Client: How does a nanobody grip a site where greasy side chains, acidic side chains and exposed backbone lie close together? My target is a thioredoxin domain-containing protein from Betaproteobacteria.

Target: MSRRQSLLWLAAGAAGLLSGCDRLSPGGQPATPSFKGIDITGADYARGFSLTDFNGQTRTLADFQGRVVMLYFGFVQCPDVCPTALTRAAAVMERLGPRAGDLQVVFVTVDPERDTPELLREYMAAFHPSFLALTGNAEQIAQTAKDFRAFYKKVPTGSSYTMDHTALSYLFDRQGRIRVALRHEQTADDYTADVLALLDAPVP

Starting nanobody: QVQLQESGGGLVQAGGSLRLSCAASGSISGILLSTWYRQAPGKQREWVATMFRRGKLIYASSVEGRFTLSRDNAKNTVYLQMNSLKPEDTAVYYCNLIELEDSYWGQGTQVTVSS

Folding the sequences together gives this model.
Amino acid sequence: MSRRQSLLWLAAGAAGLLSGCDRLSPGGQPATPSFKGIDITGADYARGFSLTDFNGQTRTLADFQGRVVMLYFGFVQCPDVCPTALTRAAAVMERLGPRAGDLQVVFVTVDPERDTPELLREYMAAFHPSFLALTGNAEQIAQTAKDFRAFYKKVPTGSSYTMDHTALSYLFDRQGRIRVALRHEQTADDYTADVLALLDAPVP
Amino acid sequence: QVQLQESGGGLVQAGGSLRLSCAASGSISGILLSTWYRQAPGKQREWVATMFRRGKLIYASSVEGRFTLSRDNAKNTVYLQMNSLKPEDTAVYYCNLIELEDSYWGQGTQVTVSS
């Protein structure tokens, strides 16, 4: 009769002590989420941007306070990597369901000469109505890419050109801090897991 | 799981026409983007034309007015009608279809335009 009760009080005592270790750090550092992507929290690069959207508005991370921001460098004429990245971002929006409004996807063109505001608007809308694209003059794009340590380069194609570029997706937390670099080879499940980890992280 | 086969390439004289087909092994009704690319020997792959899901068409300036994209969902096929062909259009032409989580490529079809 009482032997079951003896086992319950031992379990309760141990559970109470363990529940405070990973999430609560009195006088210590906060627990860091385990990301599927590359954890770049505290990096001295990829810290922000100031560029113009396809509606002519200047945008910074402050515009997206309270949302996780997923930023990707690309261009409309990209053969495969950019459309694949954007369909994966759309799949993340679908997986987030009611929380999709807490994620802002931002596409920064590396080809501002050809990617007009009208073209960028049409390209983003093909993937998801909430997706935003940013452009600027050549100097602004070059400086932004440099600040992210993102690479891009024109490569001749005979009658025109294409762009080689960095294929990372950068996650900023709800306070606009750089946290994660997600690789192109990672799945929509990995992307969603990291977005959710940032949405669910305690606000400092 | 969708496989693509391009066809309709070949040798044609300048000023001639070809119609490329991109036949899919499954339904293409869920495709978000339909794109043709081309690659000349020793060059990088070059964008030619895109059809968005809602029917908007965009073309490279080098082919606009000469090339026309179309789609037949009943046949699971995307087409590139190429008119007024020039020697500069000589390349292997690739079809790319993109849906929400998947990107599909064909093996390519050779187009050769003689002067």

Consultant: It has to cover nonpolar surface without stranding polar groups away from water. Every structure and outcome here is computed, and none rests on a binding measurement. Numbering runs sequentially along each chain, not by an antibody scheme.

Client: Could you tell me whether L33R, in CDR1, tends to improve or spoil binding?

Consultant: It is predicted to spoil it badly. The binder's Leu33 rests against the target's Pro83 and Phe127, and with arginine no reliable pose emerges. A long, charged side chain probably suits these nonpolar neighbors poorly. Leucine stays.

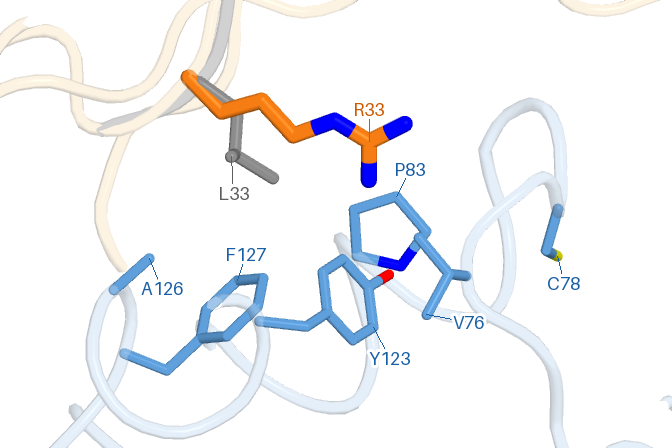
L33R laid onto the earlier pose, with the old side chain gray, the new one orange and target residues, including Pro83 and Phe127, blue. Only one of the repeated predictions is pictured each time, with dashes for its possible hydrogen bonds; a bond that most other predictions lack is treated as absent in the text.

Client: Should I58F, in CDR2, go into the affinity-maturation round?

Consultant: Yes; it is predicted to boost binding. Isoleucine touches only the target's Leu119, while phenylalanine also reaches Glu118 and Glu122, plausibly lying along their carbon stems. Elsewhere, the binder's Leu33, Phe52 and Arg53 gain packing, though its Leu100 loses a backbone hydrogen bond and its Trp105 a contact. This becomes the best design so far.

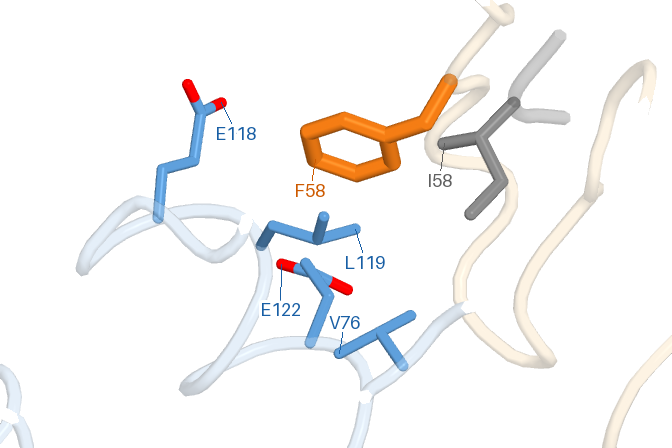
I58F beside the target's Glu118, Leu119 and Glu122.

Client: Is L32T an improvement over the best design so far?

Consultant: No, it is modelled as on par. This CDR1 leucine only grazes the target's Thr87, Ala126 and Phe127. Threonine settles against Thr87, but the binder's Glu46 and Arg53 lose hydrogen bonds to the target backbone, perhaps cancelling any gain. Leu32 stays.

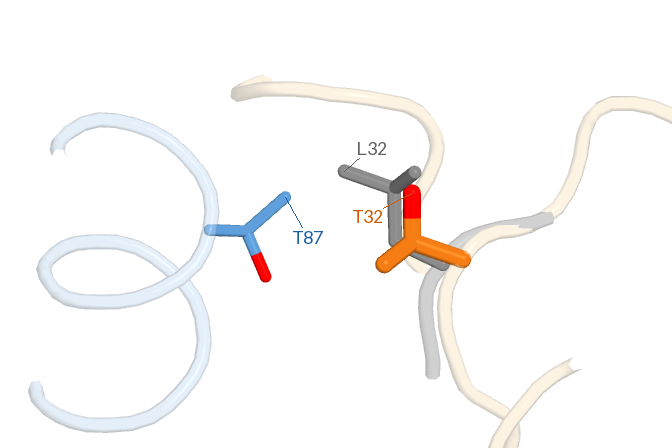
L32T beside the target's Thr87, with the old binder laid onto the new pose.

Client: Does K56D enhance binding?

Consultant: No, it sharply reduces predicted binding. Lys56 in CDR2 forms a salt bridge with the target's Glu118 and leans on Glu122. The aspartate variant cannot be placed with confidence, likely because it brings a negative charge up to two others. The swap is dropped.

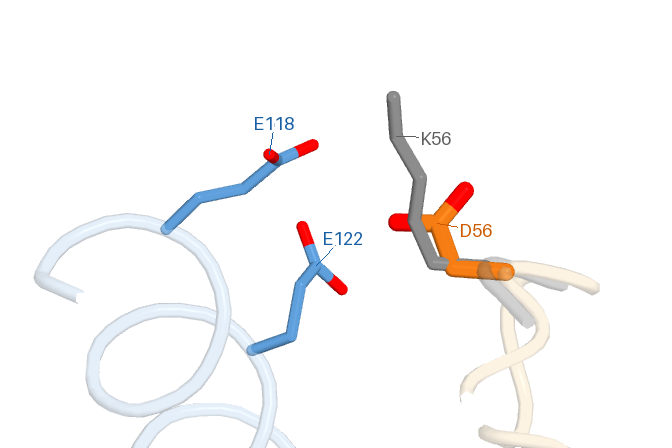
K56D beside the target's Glu118 and Glu122.

Client: Does R53G tend to improve binding or spoil it?

Consultant: It tends to spoil it in the prediction. Arg53 in CDR2 hydrogen-bonds to the backbone of the target's Ala125 and Ala126, whereas glycine makes no lasting contact. The binder's Glu46 also loses its bond to the target's Ser160. Lost contacts or a floppier loop could be responsible, and arginine stays.

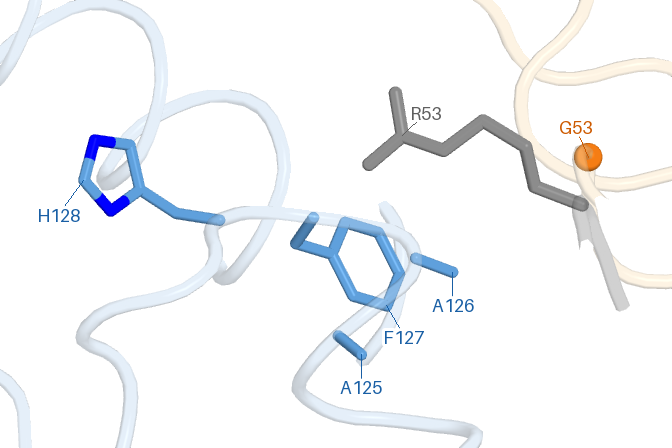
R53G near the target's Ala125 and Ala126.

Client: Should R54K/F58L go into affinity maturation?

Consultant: No; the pair is expected to undermine binding. In CDR2, Arg54's salt bridge to the target's Glu122 disappears with lysine, and Leu58 touches the target's Tyr123 instead of Glu118, Leu119 and Glu122. The pose shifts, gaining some packing but losing framework hydrogen bonds. Neither swap can be blamed alone.

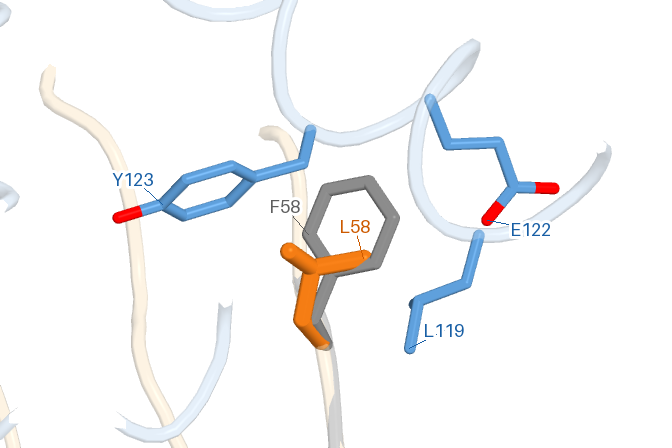
F58L near the target's Leu119, Glu122 and Tyr123, with the old binder laid onto the new pose.

Client: Is F58L/L100D an improvement over the best design so far?

Consultant: No, it is a predicted step backward. The binder's Leu58 merely brushes the target's Leu119, Glu122 and Tyr123. In CDR3, Asp100 gives up leucine's contact with the target's Ala90 and only skims Thr87. The pose shifts again. Since both variants share F58L, losing the ring is a plausible cause, though neither isolates it.

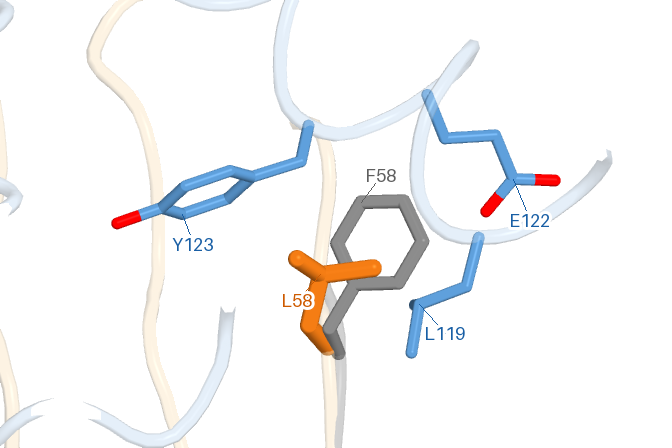
F58L from F58L/L100D near the target's Leu119, Glu122 and Tyr123, with the old binder laid onto the new pose.

Client: Does F52Q enhance binding?

Consultant: No, computed binding falls steeply. Phe52 in CDR2 lies against the target's Leu119, Glu122 and Tyr123, and glutamine leaves no dependable pose. A flexible, polar amide presumably cannot replace the ring's broad nonpolar face on this helix.

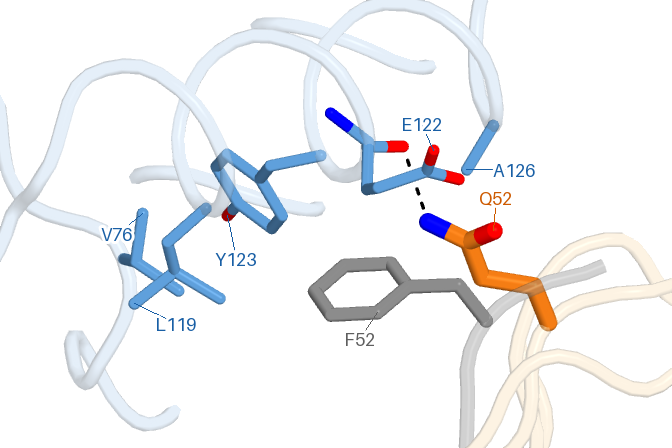
F52Q among the target's Leu119, Glu122 and Tyr123.

Client: Could you say whether L100F tends to improve or spoil binding?

Consultant: It seems to do neither in the model. The binder's Leu100 touches the target's Ala90, and phenylalanine adds Ala91 and Glu94. The contacts don't explain why wider coverage brings no gain. Leucine stays.

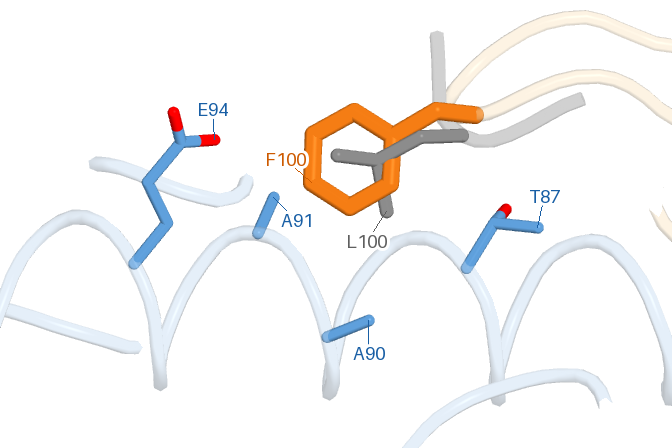
L100F beside the target's Ala90, Ala91 and Glu94.

Client: Should L33W go into the maturation round?

Consultant: No; it is predicted to undermine binding severely. The binder's Leu33 now nestles against the target's Tyr123 and Phe127, and tryptophan yields no convincing pose. Its large, rigid rings may simply not fit, however nonpolar the surroundings.

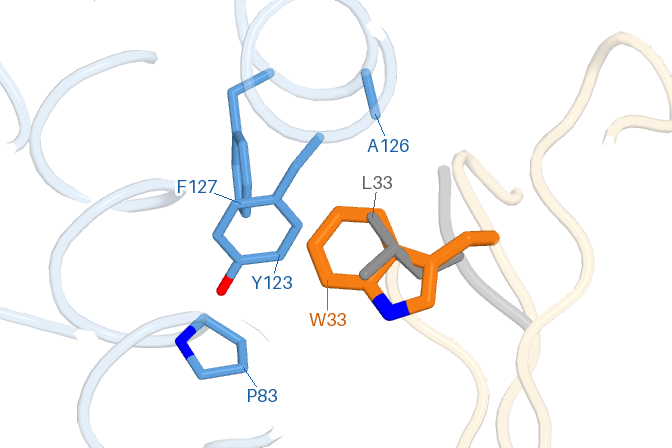
L33W near the target's Pro83, Tyr123 and Phe127.

Client: Is L33R/F52I an improvement over the best design so far?

Consultant: No, it is a large predicted step backward. The binder's Leu33 and Phe52 both touch the target's Tyr123, and with both replaced the pose is uncertain. L33R was already damaging by itself in the starting design, so this says little about isoleucine.

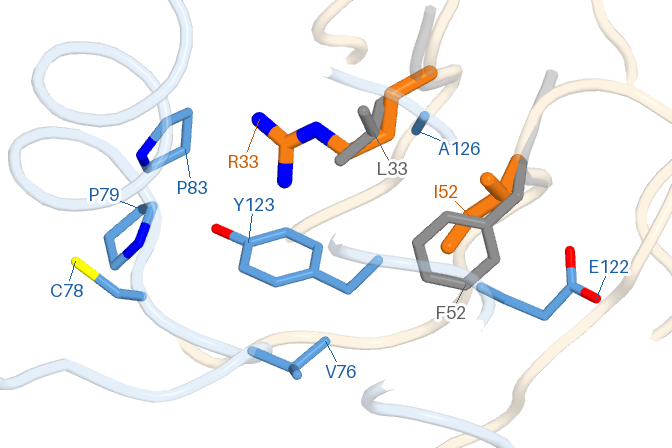
L33R/F52I laid onto the earlier pose, near the target's Pro83, Glu122 and Tyr123.

Client: Does I98L, in CDR3, enhance binding?

Consultant: Yes, it enhances predicted binding. Isoleucine touches the target's Pro83, while leucine also reaches Thr87 and Phe127. The two are the same size, so moving the branch farther from the backbone probably improves the fit. I98L joins I58F in the best design so far.

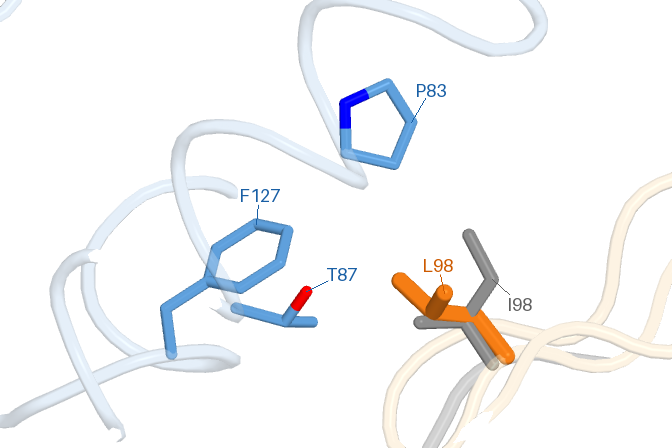
I98L beside the target's Pro83, Thr87 and Phe127.

Client: Does L33Q/F58V tend to improve or spoil binding?

Consultant: It is expected to spoil it greatly. The binder's Leu33 covers the target's Tyr123 and Phe127, and its Phe58 spans the target's Glu118, Leu119 and Glu122. The variant has no trustworthy pose. Added polarity at one site, lost bulk at the other, or both could be the cause.

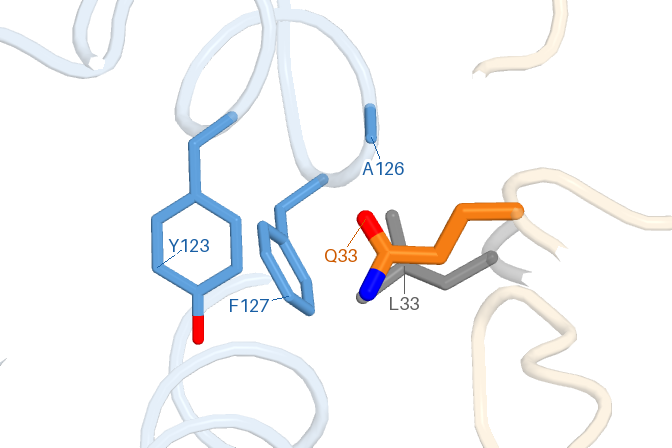
L33Q near the target's Tyr123, Ala126 and Phe127.

Client: Should I31A/L33M go into affinity maturation?

Consultant: Yes; this CDR1 pair boosts modelled binding. Neither isoleucine nor alanine at position 31 makes a steady contact, and Met33 touches the target's Tyr123 and Phe127 just as leucine does. Flexible methionine may fit those rings better, but the contacts don't explain the gain, and neither swap earns sole credit. Both enter the best design so far.

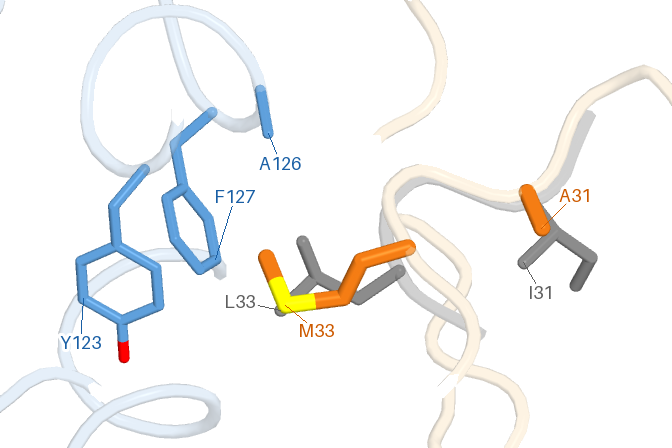
I31A/L33M with the target's Tyr123, Ala126 and Phe127.

Client: Is L98M an improvement over that design?

Consultant: No, it is a computed step backward. Methionine keeps leucine's contacts with the target's Pro83 and Thr87 but loses Phe127, and the binder's Lys43 comes away from the target's Gly158. Leucine's forked tip seems to fill this spot better than either isoleucine or methionine, and it stays.

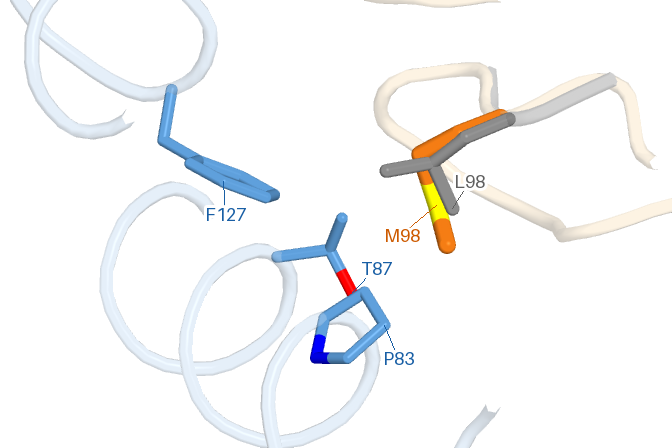
L98M beside the target's Pro83, Thr87 and Phe127.

Client: Does F52A/R53I enhance binding?

Consultant: No, it greatly reduces predicted binding. The swaps remove the binder's ring against the target's Leu119, Glu122 and Tyr123, along with its hydrogen-bond donor to the target's Ala126, and no credible pose remains. Given F52Q, I suspect the missing ring, but the two effects aren't separated.

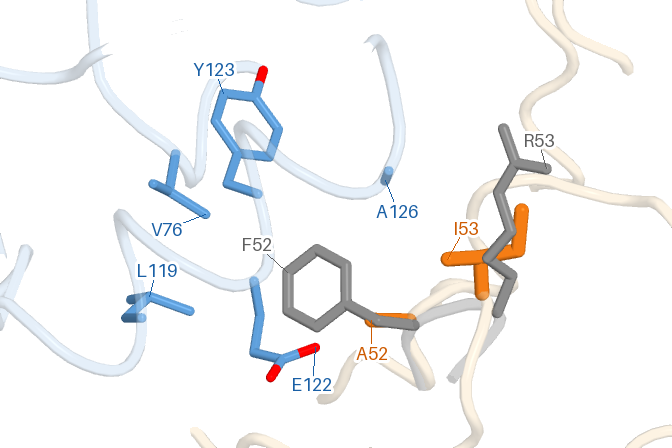
F52A/R53I laid onto the earlier pose, near the target's Leu119, Tyr123 and Ala126.

Client: Could you tell me whether R53K tends to improve or spoil binding?

Consultant: It is predicted to do neither. The binder's Arg53 hydrogen-bonds to the backbone of the target's Ala126, while lysine holds no steady contact. That bond therefore looks dispensable here, suggesting that glycine's earlier penalty may owe more to loop flexibility. Arginine stays.

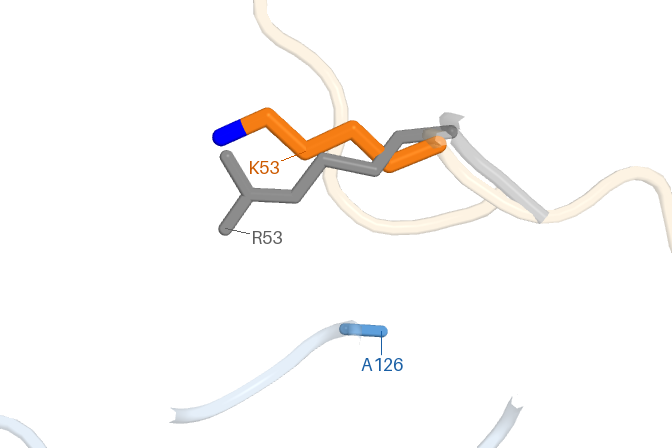
R53K beside the target's Ala126.

Client: Which design is best overall?

Consultant: The one carrying I31A/L33M/I58F/I98L. It is predicted to bind far better than the start, and its interface is modelled with confidence.

Final nanobody: QVQLQESGGGLVQAGGSLRLSCAASGSISGALMSTWYRQAPGKQREWVATMFRRGKLFYASSVEGRFTLSRDNAKNTVYLQMNSLKPEDTAVYYCNLLELEDSYWGQGTQVTVSS

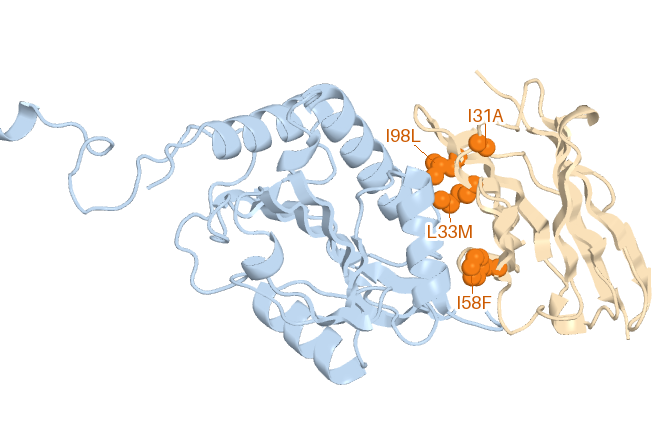
The whole final complex, with the target pale blue, the binder pale orange and the I31A/L33M/I58F/I98L side chains as orange spheres.

Client: So what does this target want from a binder?

Consultant: The predictions favor a closely fitted nonpolar center. The binder's Phe52 and Phe58 lay aromatic rings on the target helix around Leu119 and Glu122. Its Met33, introduced together with Ala31, meets the target's Tyr123 and Phe127, and its Leu98 spans the target's Pro83, Thr87 and Phe127.

Beside that center they favor positive charge, with the binder's Lys56 and Arg54 paired with the target's Glu118 and Glu122, although only Lys56 is tested alone. Framework residues Tyr37, Arg38 and Glu46 hydrogen-bond to target loops, but no swap probes them. The binder has some latitude for threonine at 32, lysine at 53 and phenylalanine at 100.

The predictions argue against arginine or tryptophan at binder position 33, an acid at 56, glycine at 53, methionine at 98, and giving up the ring at 52 or 58.